Shaping a minibinder against an Aquimarina DUF4180 protein

A tryptophan on a helix near the target's C terminus marked the binding site, along with a nearby tyrosine and a strand rich in phenylalanine. The target was a DUF4180 domain-containing protein from Aquimarina, and its partner was an 86-residue minibinder. Every structure and binding outcome here was computed, and none was measured.

Target sequence: MSEKFDKFYELEFYDTFVVVTVYKDVLLTLEKASKIREEIKLHFKSQDFLMITYRKFQHEVVKEVFQQGLPQNMKGLAIVSEEKTERDIALQQQKLFDKSFAFFSTLEEAKSWAEGYF

Starting binder: MVEFRTAEARALLQRKLSSLPPDIARLVLRQFDAAIAFDPDAPVDEVEVELFYDGYDVSVTIIITYGDGSRTAIINFSARNARRRR

Predicted complex (target, then binder):
């Protein structure tokens, strides 16, 4: 059957960062996060990079995703949402993450942060 | 009426970071500078700084509220077992 056919995310690559959008109603488990990270690792290889997660659609992320299986060369994470509830959720998720973390209301702010990071 | 701008916010942040090792403070400031580069002249309504440092673990959270609260940026630096490099 076509289980591999149903992609649950989109990636947009830039020189030093990647923008990740997870589709609506996805439960982002460690296994699903690992699939996303495999594609990202192929692109960046050993180059240091940042991840921007654009929470355009509502979905859930299990807390293990912030603690396990992080690419070694992923130096930080930004979360982007216009929603105040997503800001509050991001603050709680920050407590699980031990690298650079950011939250922005707009994607353009996050891109500016990522472009100036290194 | 605008209370202050990103330059004043930076000066406030730098003063609050004075209790941290200089290399950590510089990293935090670099991330702040990268975050505000999108609109460096933006009117800033409020900057909140929460800082934890016990010699081993560090956490700095910076919350920037722009204009009338319509836009928010949050920058967190944290590290476990932060070792001095110098």

The binder's third strand paired with the target backbone at F101, F103 and S105, while its second helix lay against target F104, W113 and Y117. Throughout, residues numbered 80 or lower are the binder's, and those numbered 84 or higher are the target's. Each round mutated the incumbent, the best design up to that point, and was judged against it.

Round 1. According to the prediction, A73V+I74L made the binder far worse at holding the target. A73 had rested on target F104, while I74 had contacted R87, L91 and F103 and paired with the F103 backbone. The variant could not be placed reliably. Both mutations kept the strand hydrophobic, so size or shape may have been the problem, but neither could be blamed alone.

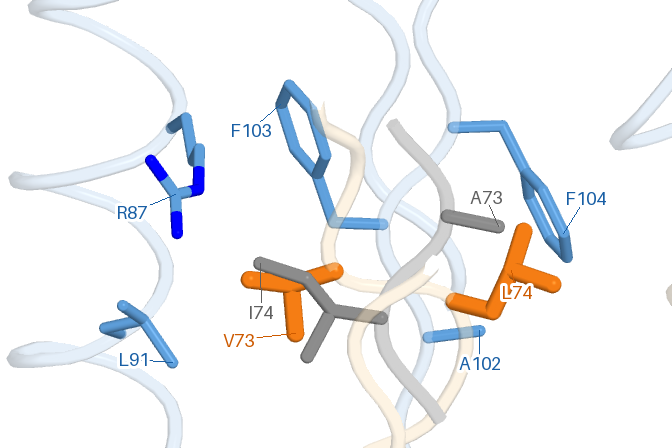
A73V+I74L overlaid on the earlier pose near target R87, L91, F103 and F104, with old side chains gray, new ones orange and target residues blue. In every panel, a dashed line is a polar contact in that particular model; only those that persist from model to model count as bonds in the text.

Round 2. As a result of Y66L+T72I, predicted affinity was lost. Y66, on the second strand, had only grazed target E109, whereas T72 had leaned on R87 and hydrogen-bonded to S105 through its backbone. Isoleucine can in principle make the same backbone bonds, and without a dependable model of the complex the cause stayed unclear.

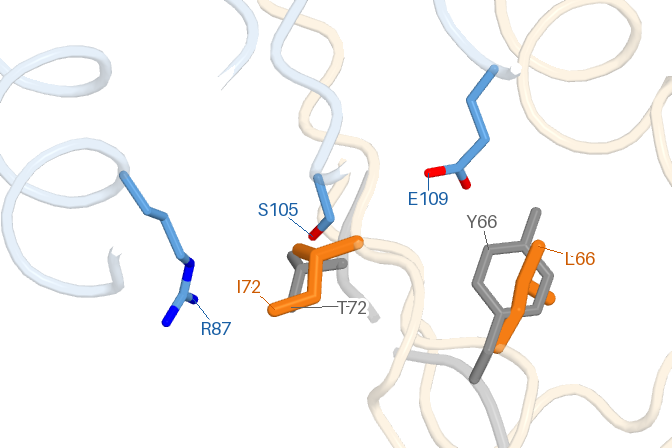
Y66L+T72I overlaid on the earlier pose beside target R87, S105 and E109.

Round 3. The Q31I+T65D variant was predicted to bind better and became the incumbent. On the helix, I31 gave up glutamine's hydrogen bond to target S100 but stayed against Y117, a plausible partner for a hydrophobic side chain. On the second strand, D65 formed a salt bridge with R87 where threonine had made no lasting contact. Binder I75 also settled onto F104, while the F38 bond to S112 and the I74 contact with R87 disappeared. Either mutation could have supplied the gain.

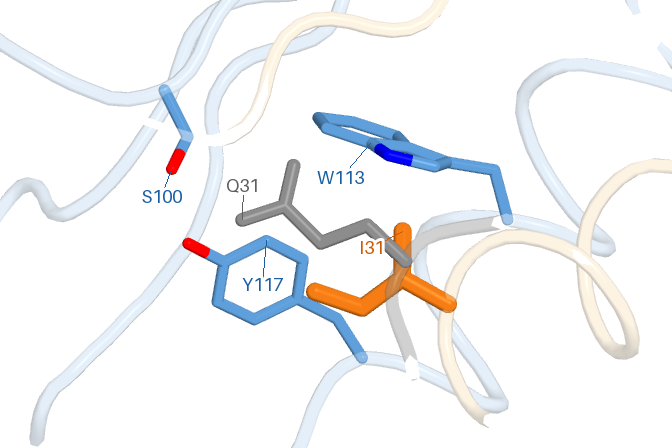
Q31I with target S100, W113 and Y117.

Round 4. With A34F+I63K+I75V+R80K, the modelled interaction was strongly disfavoured. A34 had sat against target G116 with its backbone bonded to S112, and I75 had rested on F104. I63 and R80 had only brushed R87 and D98, respectively. No trustworthy pose emerged. A phenyl ring may not have fitted where the helices approached so closely, although the other mutations could also have contributed.

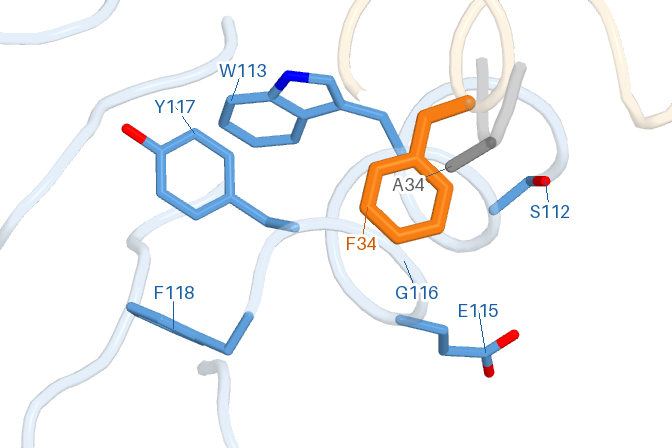
A34F overlaid on the earlier pose near target S112, W113, G116 and Y117.

Round 5. Against the incumbent, A35W+I74D lost heavily on predicted binding. A35 had nestled against target F104 and W113, and I74 against L91 and F103. The variant's placement was uncertain, but chemistry suggested two possible penalties: tryptophan crowding the aromatic patch, and aspartate bringing a charge onto a nonpolar surface.

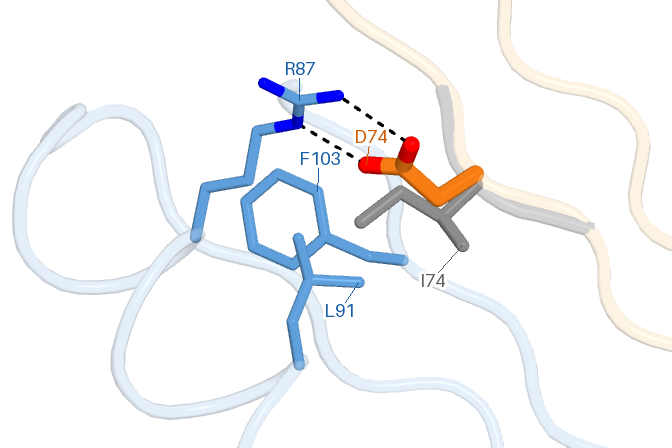
I74D with target R87, L91 and F103.

Round 6. The prediction had A73G+F77I holding the target far less well. G73 lost alanine's packing on target F104 and only skimmed F103. F77 had lightly touched S100 and Y117, and I77 kept just the touch on S100. A new hydrogen bond from binder T72 to R87 did not compensate. Thinner hydrophobic packing, perhaps with a more flexible strand, was a reasonable explanation.

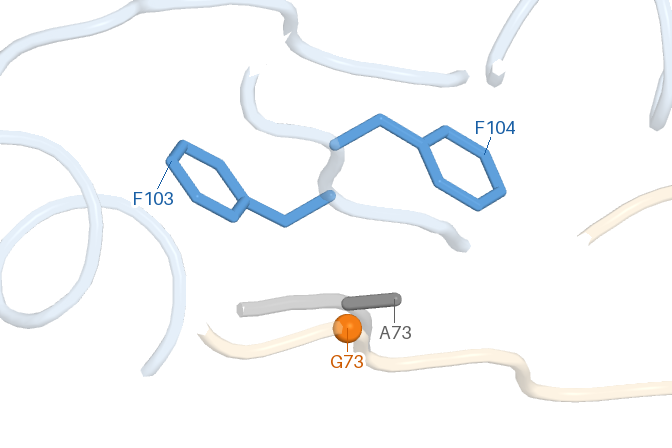
A73G with target F103 and F104.

Round 7. With N76V, computed affinity was neither clearly gained nor lost, and the incumbent stayed. V76 preserved the backbone pairing and packing with target F101 and added contact with Q94. Elsewhere, binder A34 and F38 gained backbone bonds to W113 and S112, and I74 regained R87, but the D65 salt bridge went. The tie may have reflected how much of this position's contact came from its backbone.

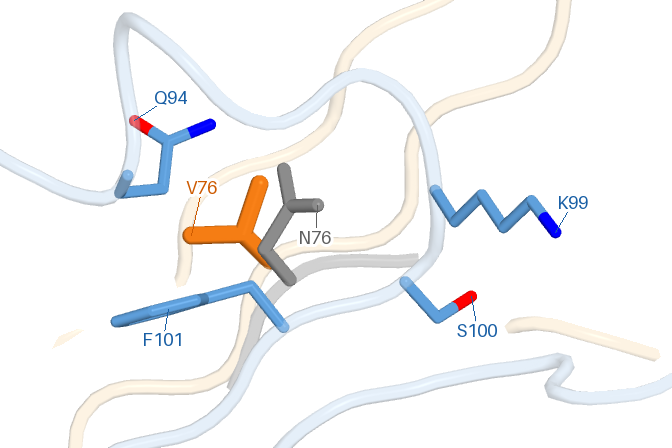
N76V with target Q94, K99, S100 and F101.

Round 8. The R80P variant was expected to bind far worse. R80, in the loop after the third strand, had made only glancing contact with target D98, and proline made no persistent contact at all. So small a change hardly explained the drop. Losing a positive charge near D98 or restricting the backbone might have mattered.

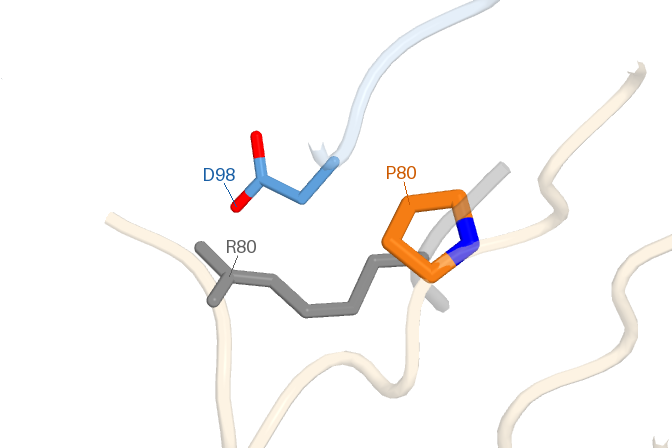
R80P beside target D98.

Round 9. Under A34Q+A37Y, interaction with the target was predicted to be strongly disfavoured. Q34 still met target G116 but lacked the backbone bond to S112, and Y37 merely grazed S112, as alanine had. Binder F38 lost contact with E109, while F77 gained Y117. As in round 4, added bulk on this part of the helix may have disturbed its seating.

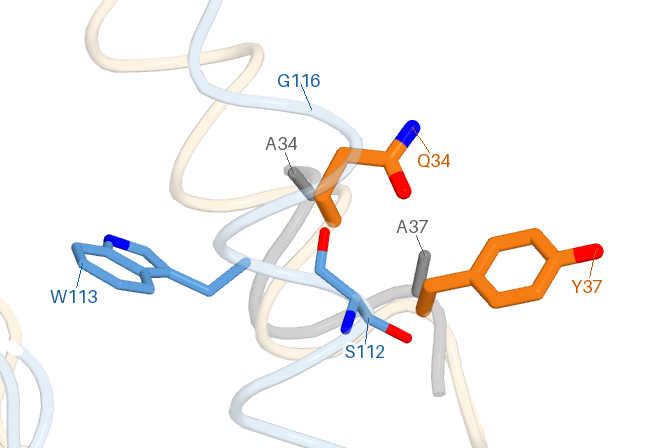
A34Q+A37Y with target S112, W113 and G116.

Round 10. Compared with the incumbent, I31V lost by a wide margin on modelled binding. Isoleucine had reached target Y117; valine, one carbon smaller, contacted W113 instead, and binder A34 came away from G116. Because this mutation stood alone, it suggested that hydrophobicity at position 31 was not enough without the length to reach Y117.

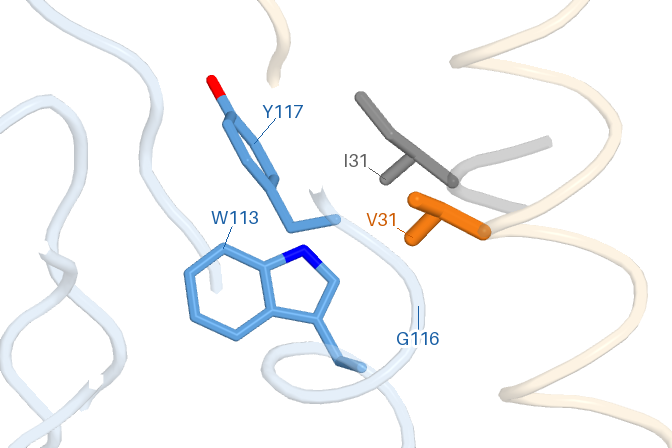
I31V with target W113, G116 and Y117.

Round 11. According to the prediction, D23E+A35V+N76V+S78R made the binder better at holding the target, and all four were carried forward. R78, on the third strand, kept serine's backbone bond to target S100. It added hydrogen bonds to the Q94 side chain and the backbones of Q94, F97 and K99, and lay along D98 and K99. Arginine's long side chain and multiple donors suit a loop with exposed carbonyls. V35 and V76 kept their predecessors' contacts, and position 23 stayed out of the interface. Binder F77 gained Y117, while A34 lost G116 and D65 its salt bridge. R78 offered the most visible explanation, but it was not tested alone.

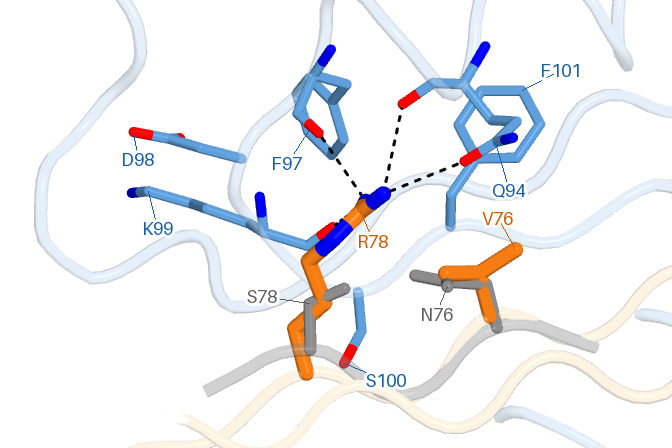
N76V+S78R with target Q94 and the stretch from F97 to F101.

Round 12. As a result of I31Q+Y66F+V76D+R78S, much predicted affinity was lost. The mutations removed the isoleucine on target Y117 and the arginine that gripped the loop, put a charge beside F101, and took the hydroxyl from a residue in faint contact with E109. No bound arrangement was credible, and the individual costs could not be separated.

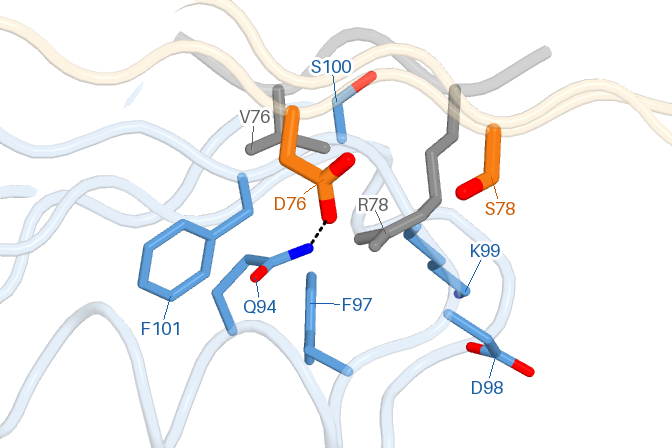
V76D+R78S with target Q94 and the stretch from F97 to F101.

Round 13. The P43E+I75V+V76D+R78V variant bound far worse in the prediction. V78 retained contact with target K99 and the backbone bond to S100, but lost arginine's other hydrogen bonds and its contact with D98. D76 still paired with F101 and gained a bond to Q94, V75 still met F104, and loop position 43 remained uninvolved. The missing arginine network was the likeliest cause, though aspartate near F101 may also have hurt.

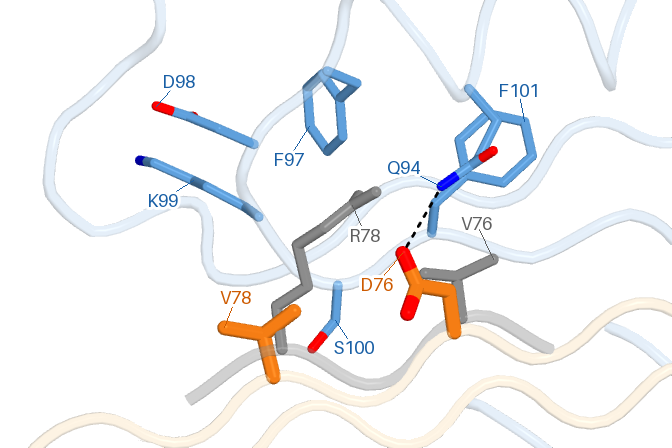
V76D+R78V with target Q94, F97, D98, K99, S100 and F101.

Round 14. With R30Y, the computed interaction was strongly disfavoured. From the helix, R30 had hydrogen-bonded to the backbone of target G116, Y117 and F118. Tyrosine simply leaned on G116, and binder F77 slipped off Y117. The C-terminal end of a helix exposes carbonyl oxygens, which arginine probably capped in a way that a neutral ring could not.

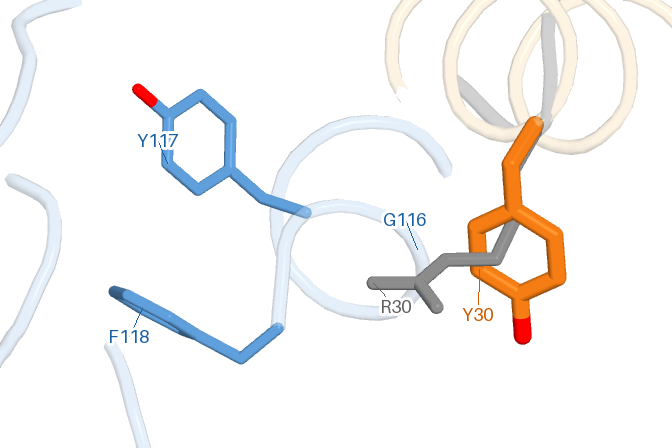
R30Y with target G116, Y117 and F118.

Round 15. Against the incumbent, R30Q+Y66R+A73V+F77H lost badly on predicted binding. R30 had capped the target helix, A73 and F77 had rested on F104 and Y117, and Y66 had been marginal. The variant had no reliable docked position. Its loss echoed rounds 1 and 14, which also changed A73 or R30, without singling out any mutation.

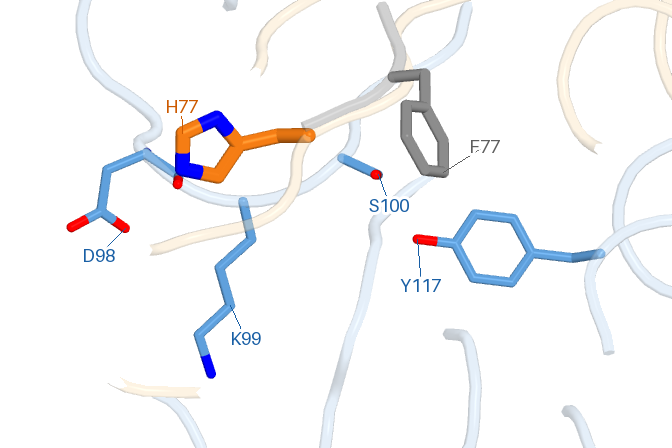
F77H overlaid on the earlier pose near target D98, K99, S100 and Y117.

Round 16. The prediction showed F38V holding the target better, and it became the incumbent. On the helix, valine contacted target E108 and E109 just as phenylalanine had. The differences lay elsewhere: binder L27 met Y117, I31 added W113, and A34 made a backbone bond to S112, although R78 lost its bond to the Q94 backbone. The smaller side chain may have let the helices settle together more snugly.

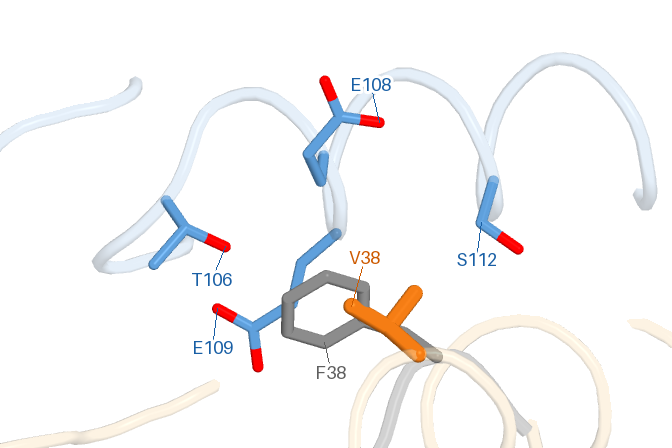
F38V with target T106, E108, E109 and S112.

Round 17. With L27Y+G69F, predicted affinity stayed about level, and neither mutation was kept. Y27 maintained leucine's packing on target Y117 and added a hydrogen bond to its backbone, while loop residue F69 lost glycine's fleeting contact with K84. The D65 salt bridge to R87 and the T72 backbone pairing with S105 returned, but I31 left W113 and F77 left Y117. The gains and losses may have cancelled.

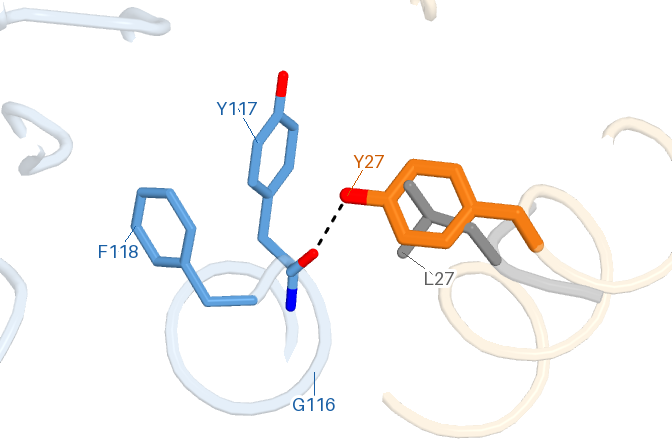
L27Y with target G116, Y117 and F118.

The best design overall came from round 16. It carried D23E+Q31I+A35V+F38V+T65D+N76V+S78R, had a confidently modelled interface, and was predicted to bind far better than the starting binder.

Final binder: MVEFRTAEARALLQRKLSSLPPEIARLVLRIFDAVIAVDPDAPVDEVEVELFYDGYDVSVTIIIDYGDGSRTAIIVFRARNARRRR

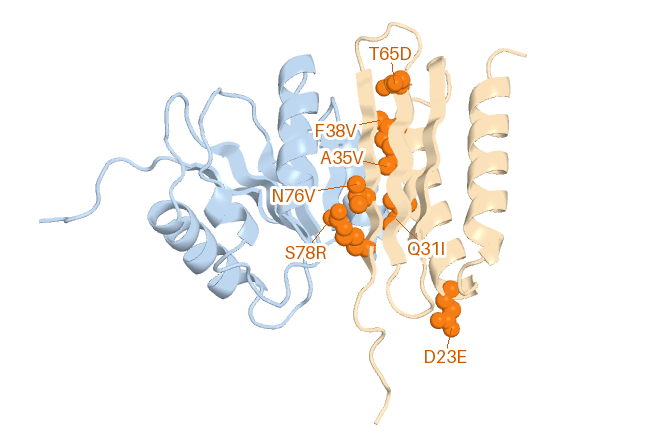
The final complex, with the target pale blue, the binder pale orange and side chains that differ from the start shown as orange spheres.

Against this target, the predictions favoured a strand paired with the backbone at F101 and F103, with a helix packed alongside. On the binder strand, A73 and I75 covered target F104, I74 met L91 and F103, and F77 met Y117. Position 76 accepted asparagine or valine. On the helix, the preferred combination was an isoleucine at 31 long enough to reach Y117, a small alanine at 34, and compact valines at 35 and 38.

Around that hydrophobic centre, the favoured design placed arginines: R30 at the end of the target helix, R78 against the loop from F97 to K99, and R71 and R80 in salt bridges with E109 and D98. Single mutations argued most directly against shortening I31, replacing R30 with tyrosine, or putting proline at 80. Combined mutations argued, less conclusively, against bulky residues at 34 or 35, glycine or valine at 73, aspartate at 74 or 76, and giving up R78.